The target is a spore coat protein from Bacillota, or possibly one domain of it. Its binding site is mostly helical, with hydrophobic side chains lying among charged and polar ones.

Target sequence: MRQLTPTEISSLREFLTMETTGLITLKTSEPLISDELLKQACRTGIAAAEGRIKAIQQFIQENNIADVQGVQQ

Starting nanobody (VHH): QGQLVESGGGLVQPGGSLRLSCADAGDISSYVYTAWYRQAPGKERELVARIIRGGYIKYADFVKGRFTISRDNAKSTLYLQMNSLKPEDTAMYYCARMDLDVPESSIYFYWGQGTRVTVSA

Computed backbone of the complex, before any changes:
């Protein structure tokens, strides 16, 4: 289990926050899109963002990083 | 891993300019975070500028338009153009990258060794 520096923890927290906020934006926008090609691109972006967020959260759990905002501890 | 190598630091007078370079042998198009940090003696390392996935750029408040971060993907090089340098900009400057491996749920932080910038009054 690797100890992250304060700088590394801050960068991880910021990135998780940005991914989470972006996912919310995509999810709220997708139902409003009428162009089917653009709508599918949005759905693809949602799935990709969900994958990245899950990977970050699993990394946080495996390394016992309790003070990252996305970990609700 | 010696993928990040900074260069371009040196001694410069107040008001002068320097361009820092960060050679990255890896594929920096796959990063989720790449940045310049600096650390003055006795102080904590602090963010100067960053590029995040999607191309968004943020600068620390102290930059105030004086520095520009950029990337040349063909040369695998990250740059920091520093203009209007002040004595308080004197520090060791570090290049950093954060990569995310989604299938393995793994995050990797890479740091260079730093390049020294001295702005003498």
């Amino acid at each position: 289990m690797r100890q992250l520096t304060p700088t590394e923890i801050s960068s991880l927290r910021e990135f998780l926050t940005m991914e989470t906020t972006g996912l919310i934006t995509l999810k709220t926008s997708e139902p409003l899109i009428s162009d089917e090609l653009l709508k599918q691109a949005c759905r693809t972006g949602i799935a990709a963002a969900e994958g990245r967020i899950k990977a970050i959260q699993q990394f946080i759990q495996e390394n016992n990083i309790a003070d990252v905002q996305g970990v609700q501890q | 891993q010696g993928q990040l190598v900074e260069s371009g630091g040196g001694l410069v007078q107040p008001g002068g300019s320097l361009r820092l370079s960060c050679a990255d042998a890896g594929d920096i198009s796959s990063y989720v975070y790449t940045a310049w940090y600096r650390q003055a003696p006795g102080k904590e390392r602090e963010l100067v500028a960053r590029i995040i996935r999607g191309g968004y750029i943020k600068y620390a408040d102290f930059v105030k338009g004086r520095f520009t971060i950029s990337r040349d993907n063909a040369k695998s090089t990250l740059y920091l153009q520093m203009n209007s340098l002040k004595p308080e900009d004197t520090a060791m400057y570090y290049c950093a990258r954060m990569d995310l491996d989604v299938p393995e749920s793994s995050i990797y932080f890479y740091w260079g060794q730093g390049t020294r910038v001295t702005v003498s009054a």

Numbering is sequential along each chain, with no antibody scheme applied. On the target, one helical stretch supplies Thr7, Glu8, Ser11, Leu12, Glu14, Phe15 and Met18, another supplies Gly51, Arg52, Ala55, Ile56, Gln58 and Phe59, and a loop adds Leu4. All structures are modelled, so every effect on binding is a prediction rather than a measurement. Substitutions are made in the binder, and each variant is compared with the current lead, initially the starting nanobody.

The CDR3 substitution p.Val102Gln is strongly disfavored by the calculation. Valine rests against target Gly51, Arg52 and Ala55, whereas the glutamine variant cannot be placed reliably. A compact nonpolar group probably suits this shallow helical surface better than a long polar one.

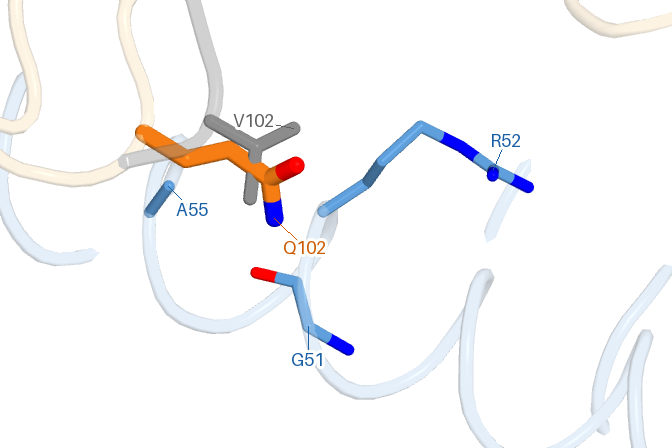
The p.Val102Gln substitution beside target Gly51, Arg52 and Ala55, with the old side chain gray, the new one orange and target residues blue. Dashes in these pictures mark polar contacts in a single prediction; the text goes by what most predictions agree on, which may be fewer bonds.

Also in CDR3, p.Phe109Leu ranks far lower. The phenyl ring lies against target Leu4 and Glu8, and with leucine the model finds no dependable binding mode. Leucine is hydrophobic too, which suggests that the ring's size or flat shape matters.

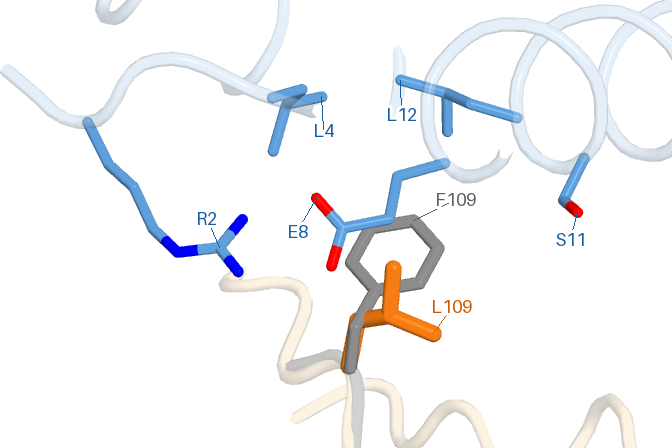
The p.Phe109Leu variant laid onto the lead's pose, near target Leu4, Glu8 and Ser11.

With p.Val32Ile + p.Val102Leu, the modelled interaction gets much weaker. In the lead, CDR1 Val32 meets target Phe15, and Val102 covers target Gly51, Arg52 and Ala55. Each side chain grows by one carbon and the docking becomes uncertain. Crowding is plausible, but could arise at either position.

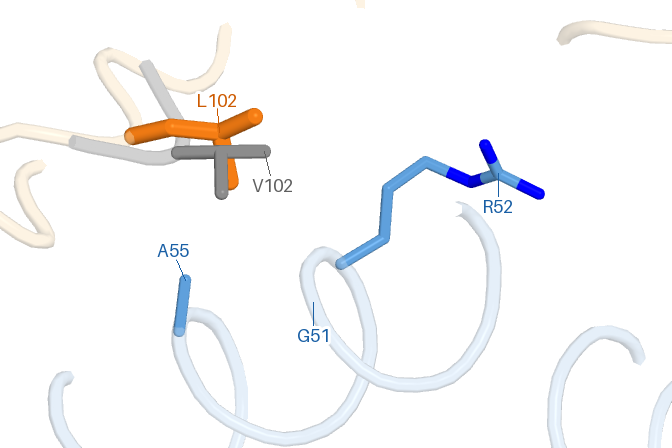
The p.Val102Leu substitution with target Gly51, Arg52 and Ala55.

The CDR3 pair p.Ser106Gly + p.Phe109Met is far inferior by the score. Ser106 only grazes target Phe59, while Phe109 sits against target Leu4 and Glu8. No trustworthy complex emerges for the variant. Glycine may loosen the loop and methionine lacks the rigid ring, but their effects are not separated.

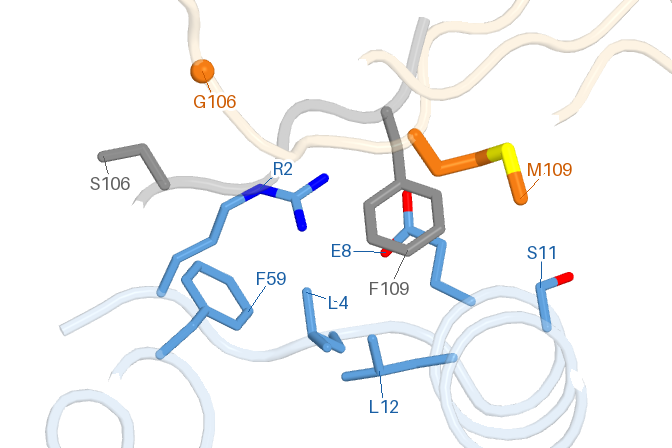
The p.Ser106Gly + p.Phe109Met variant overlaid on the lead's pose, with target Leu4, Glu8 and Phe59.

Variant p.Phe109Gln ranks lower. The ring's packing on target Leu4 and Glu8 gives way to faint contact with Arg2 and Glu8, and the binder shifts. Its Tyr37 loses a hydrogen bond to target Ser11, and its Met98 leaves target Phe15. Binder Arg50 trades packing on target Glu14 for packing and a hydrogen bond at Ser11, while binder Ile52 reaches Glu14. These gains apparently fail to offset the losses.

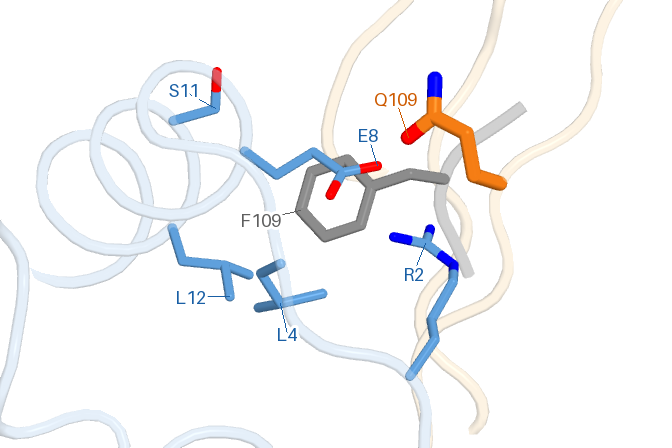
The p.Phe109Gln substitution among target Arg2, Leu4 and Glu8.

The combination p.Arg53Ile + p.Phe109Tyr is computed to be highly unfavorable. Replacing CDR2 Arg53 removes a positive charge near target Arg52, which in principle relieves repulsion, yet the variant has no reliable placement. Tyrosine's hydroxyl may fit poorly by target Leu4 and Glu8, though neither substitution is tested alone. The starting nanobody remains the current lead.

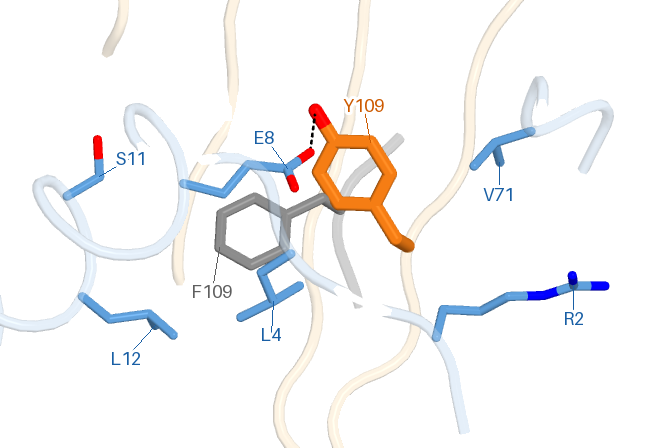
The p.Phe109Tyr substitution with target Leu4, Glu8, Ser11 and Leu12.

Variant p.Tyr56Asn + p.Glu104Arg is favored by the calculation and becomes the current lead. Neither original residue contacts the target consistently. Asn56 in CDR2 now brushes target Met18, Arg104 in CDR3 finds no steady partner, and binder Arg50 stops packing against target Glu14. These contacts do not explain the gain, and both substitutions carry forward together.

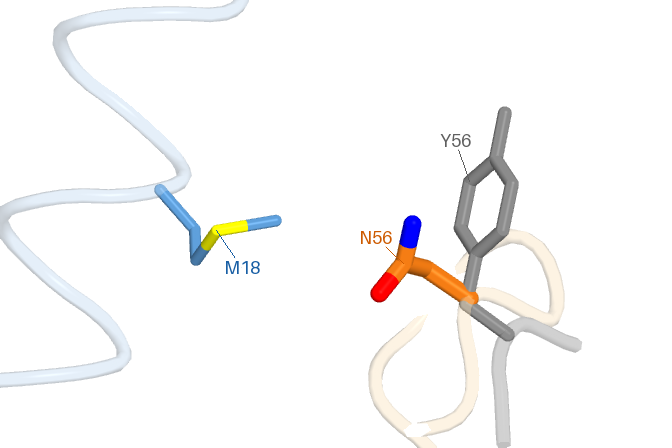
The p.Tyr56Asn substitution near target Met18.

With p.Ile107Val in CDR3, the modelled interaction gets stronger. Isoleucine contacts a hydrophobic patch of target Leu12, Ile56 and Phe59, and valine keeps only Leu12 and Phe59. A salt bridge from binder Lys58 to target Glu14 also disappears. The smaller side chain may let the loop settle more comfortably, although the contacts alone show no benefit. Val107 joins the current lead.

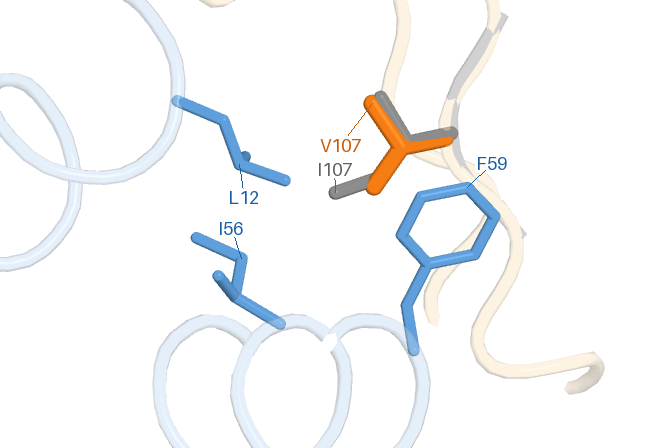
The p.Ile107Val substitution against target Leu12, Ile56 and Phe59.

The adjacent p.Ser106Ala leaves the ranking essentially unchanged. Serine skims target Met1 and Phe59, and alanine skims only Phe59. The hydroxyl seems to contribute little at this edge of the interface, and the lead keeps serine.

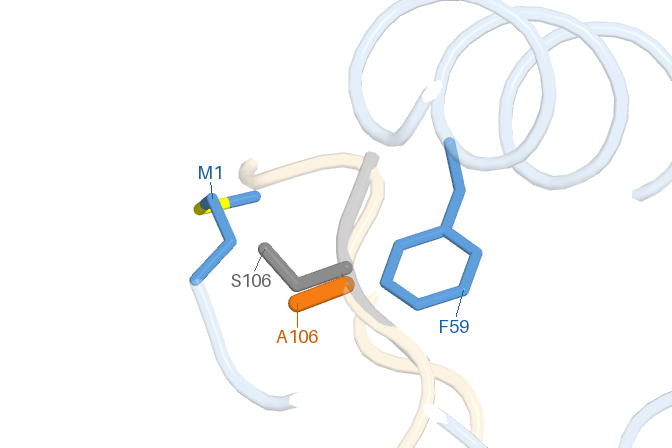
The p.Ser106Ala substitution beside target Met1 and Phe59.

The calculation strongly disfavors p.Val32Ile + p.Val107Met. The lead's Val32 leans on target Phe15 and its Val107 on target Leu12 and Phe59, but enlarging both leaves the binding mode unresolved. Ile32 has now appeared in two much poorer variants, each time with another enlargement, so its own effect remains unknown.

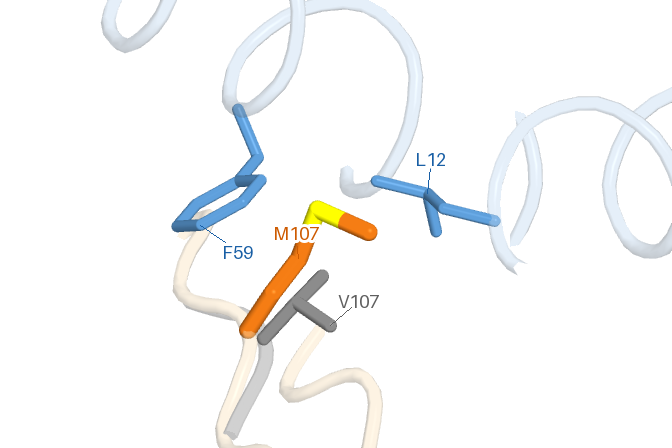
The p.Val107Met substitution superimposed on the lead's pose, with target Leu12 and Phe59.

In CDR1, p.Tyr33Met ranks about level with the current lead and is not kept. Tyrosine lies against target Ser11 and Phe15, whereas methionine hardly reaches Ser11. The salt bridge between binder Lys58 and target Glu14 returns, perhaps compensating for the lost ring.

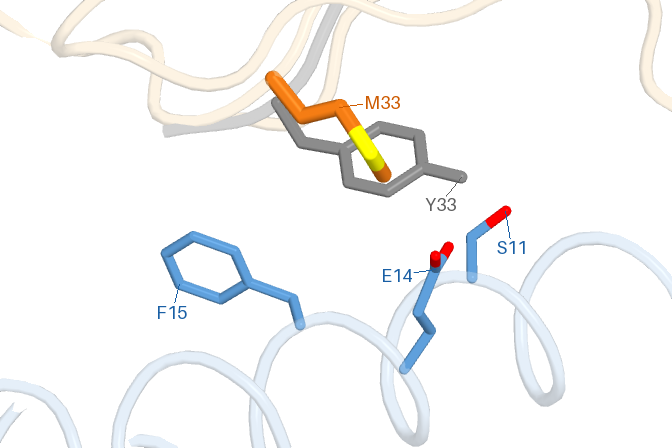
The p.Tyr33Met substitution with target Ser11, Glu14 and Phe15.

The CDR3 substitution p.Tyr108Phe is computed to be roughly neutral. Packing against target Met1 is replaced by a glancing contact with target Arg2. Neither the hydroxyl nor this contact at the target's N-terminus appears important, and the lead stays as it is.

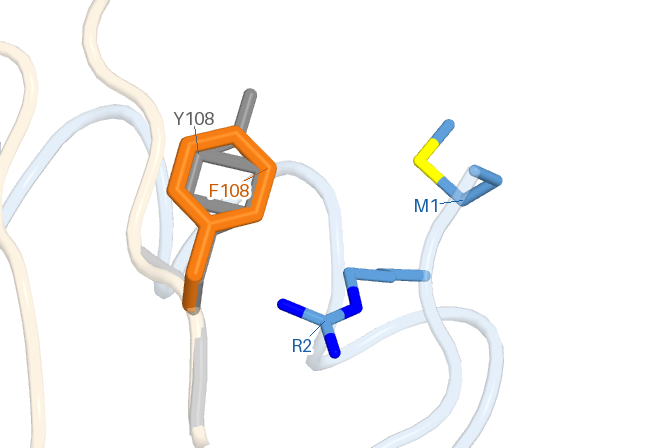
The p.Tyr108Phe substitution near target Met1 and Arg2.

Variant p.Ile52Phe, in CDR2, is inferior by the score. Both side chains contact target Phe15 and Met18. Elsewhere, target Glu14 gains packing from binder Arg50 and a salt bridge from binder Lys58, but binder Tyr33 and Val102 lose target Ser11 and Gly51, respectively. The bulkier ring may nudge the nanobody away from its better fit.

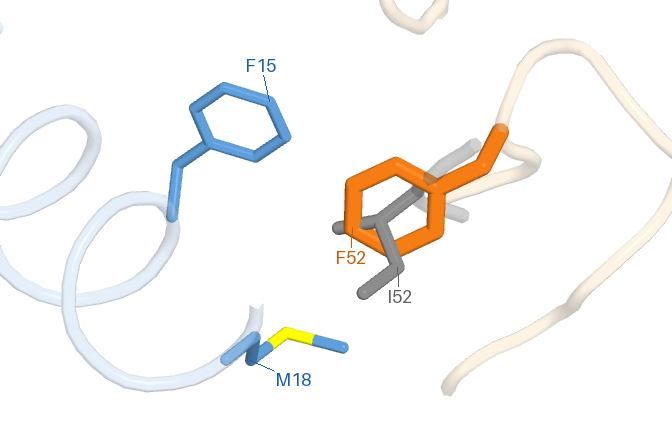
The p.Ile52Phe substitution against target Phe15 and Met18.

With p.Tyr33Leu + p.Pro103Ser, the modelled interaction stays about the same, and neither substitution is retained. Leucine only brushes target Ser11 and Phe15, where tyrosine packs, and CDR3 position 103 has no steady contact in either form. Binder Asn56 gains packing on target Met18, and binder Lys58 bridges to target Glu14. That may balance losing the binder's Tyr37 hydrogen bond to target Ser11 and its Val102 contact with target Gly51.

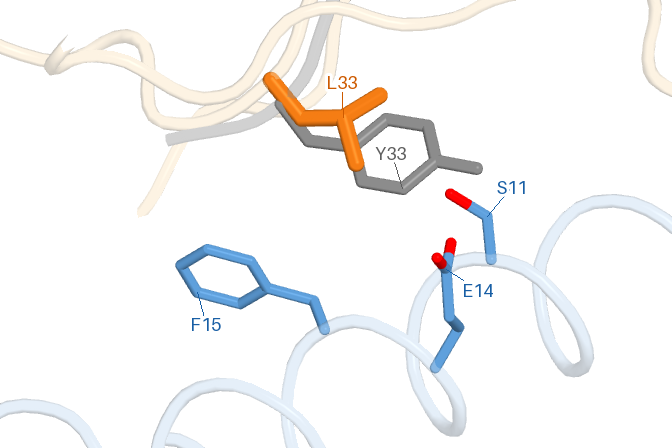
The p.Tyr33Leu substitution with target Ser11, Glu14 and Phe15.

The CDR3 pair p.Met98Ser + p.Val107Trp ranks far lower. In the lead, both residues touch target Leu12, with Met98 also covering target Phe15 and Val107 target Phe59. The variant yields no credible docking. Serine gives up nonpolar surface and tryptophan may overfill the patch, so either or both could be responsible.

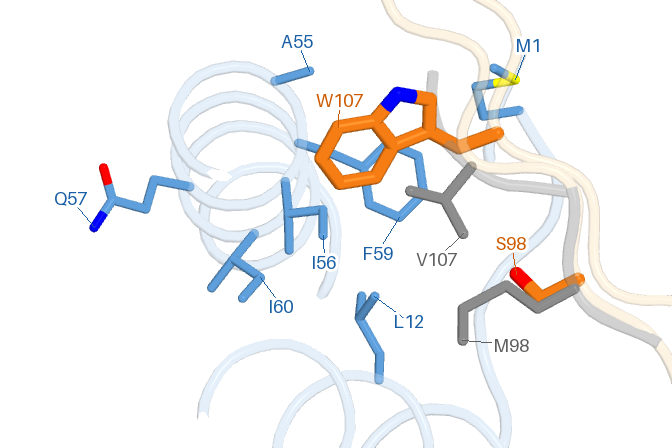
The p.Met98Ser + p.Val107Trp variant laid onto the lead's pose, with target Leu12, Ile56 and Phe59.

Variant p.Ile52Thr, in CDR2, is superior by the score and becomes the current lead. Threonine preserves the contacts with target Phe15 and Met18, and binder Asn56 now also settles against Met18. Taken with the phenylalanine result, this suggests that a smaller branched residue covers the patch while leaving room for its neighbours to approach.

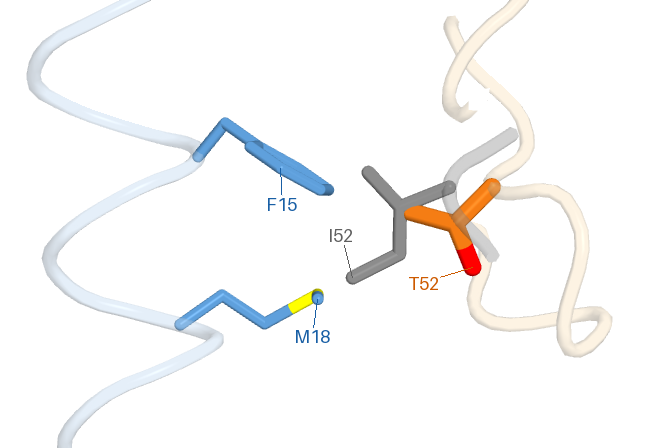
The p.Ile52Thr substitution against target Phe15 and Met18.

The best design overall carries p.Ile52Thr + p.Tyr56Asn + p.Glu104Arg + p.Ile107Val. It ranks far higher than the start, and its interface is predicted with moderate confidence.

Final nanobody: QGQLVESGGGLVQPGGSLRLSCADAGDISSYVYTAWYRQAPGKERELVARITRGGNIKYADFVKGRFTISRDNAKSTLYLQMNSLKPEDTAMYYCARMDLDVPRSSVYFYWGQGTRVTVSA

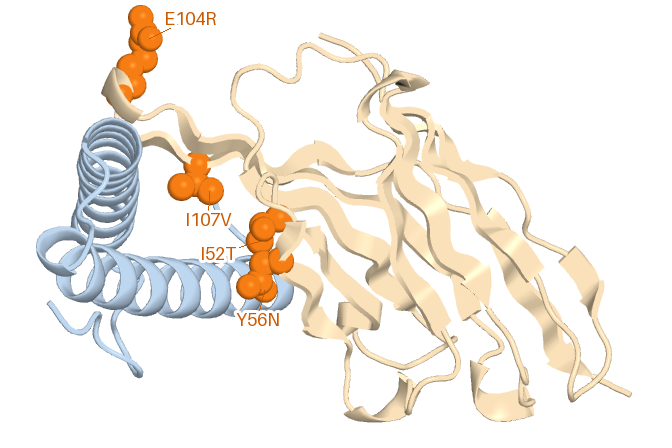
The whole final complex, with the target pale blue, the binder pale orange and side chains that differ from the start as orange spheres.

Against this target, the predictions favor a CDR3 that lays closely fitted nonpolar side chains across both helical stretches. Binder Phe109, on target Leu4, Glu8 and Ser11, is preferred over leucine or glutamine. Valine suits binder position 102, over target Gly51, Arg52 and Ala55, and position 107, against target Leu12 and Phe59. Binder Met98 extends this surface to target Phe15, and Leu100 to target Ile56. From the other loops, Val32 and a small Thr52 meet target Phe15, while Thr52 and Asn56 cover target Met18.

Polar contacts surround this packing in the model, though none is tested by direct substitution. Binder Tyr37, Ser105 and Trp111 hydrogen-bond to target Ser11, Gln58 and Glu8, respectively, and binder Arg50 forms a salt bridge with target Glu14. Binder positions 33, 103 and 108 tolerate the replacements tried, and 106 accepts alanine. The predictions argue against replacing Phe109, placing a long polar residue at 102 or putting a bulky ring at 52. On the less direct evidence of paired substitutions, they also discourage enlarging the valines at 32, 102 and 107.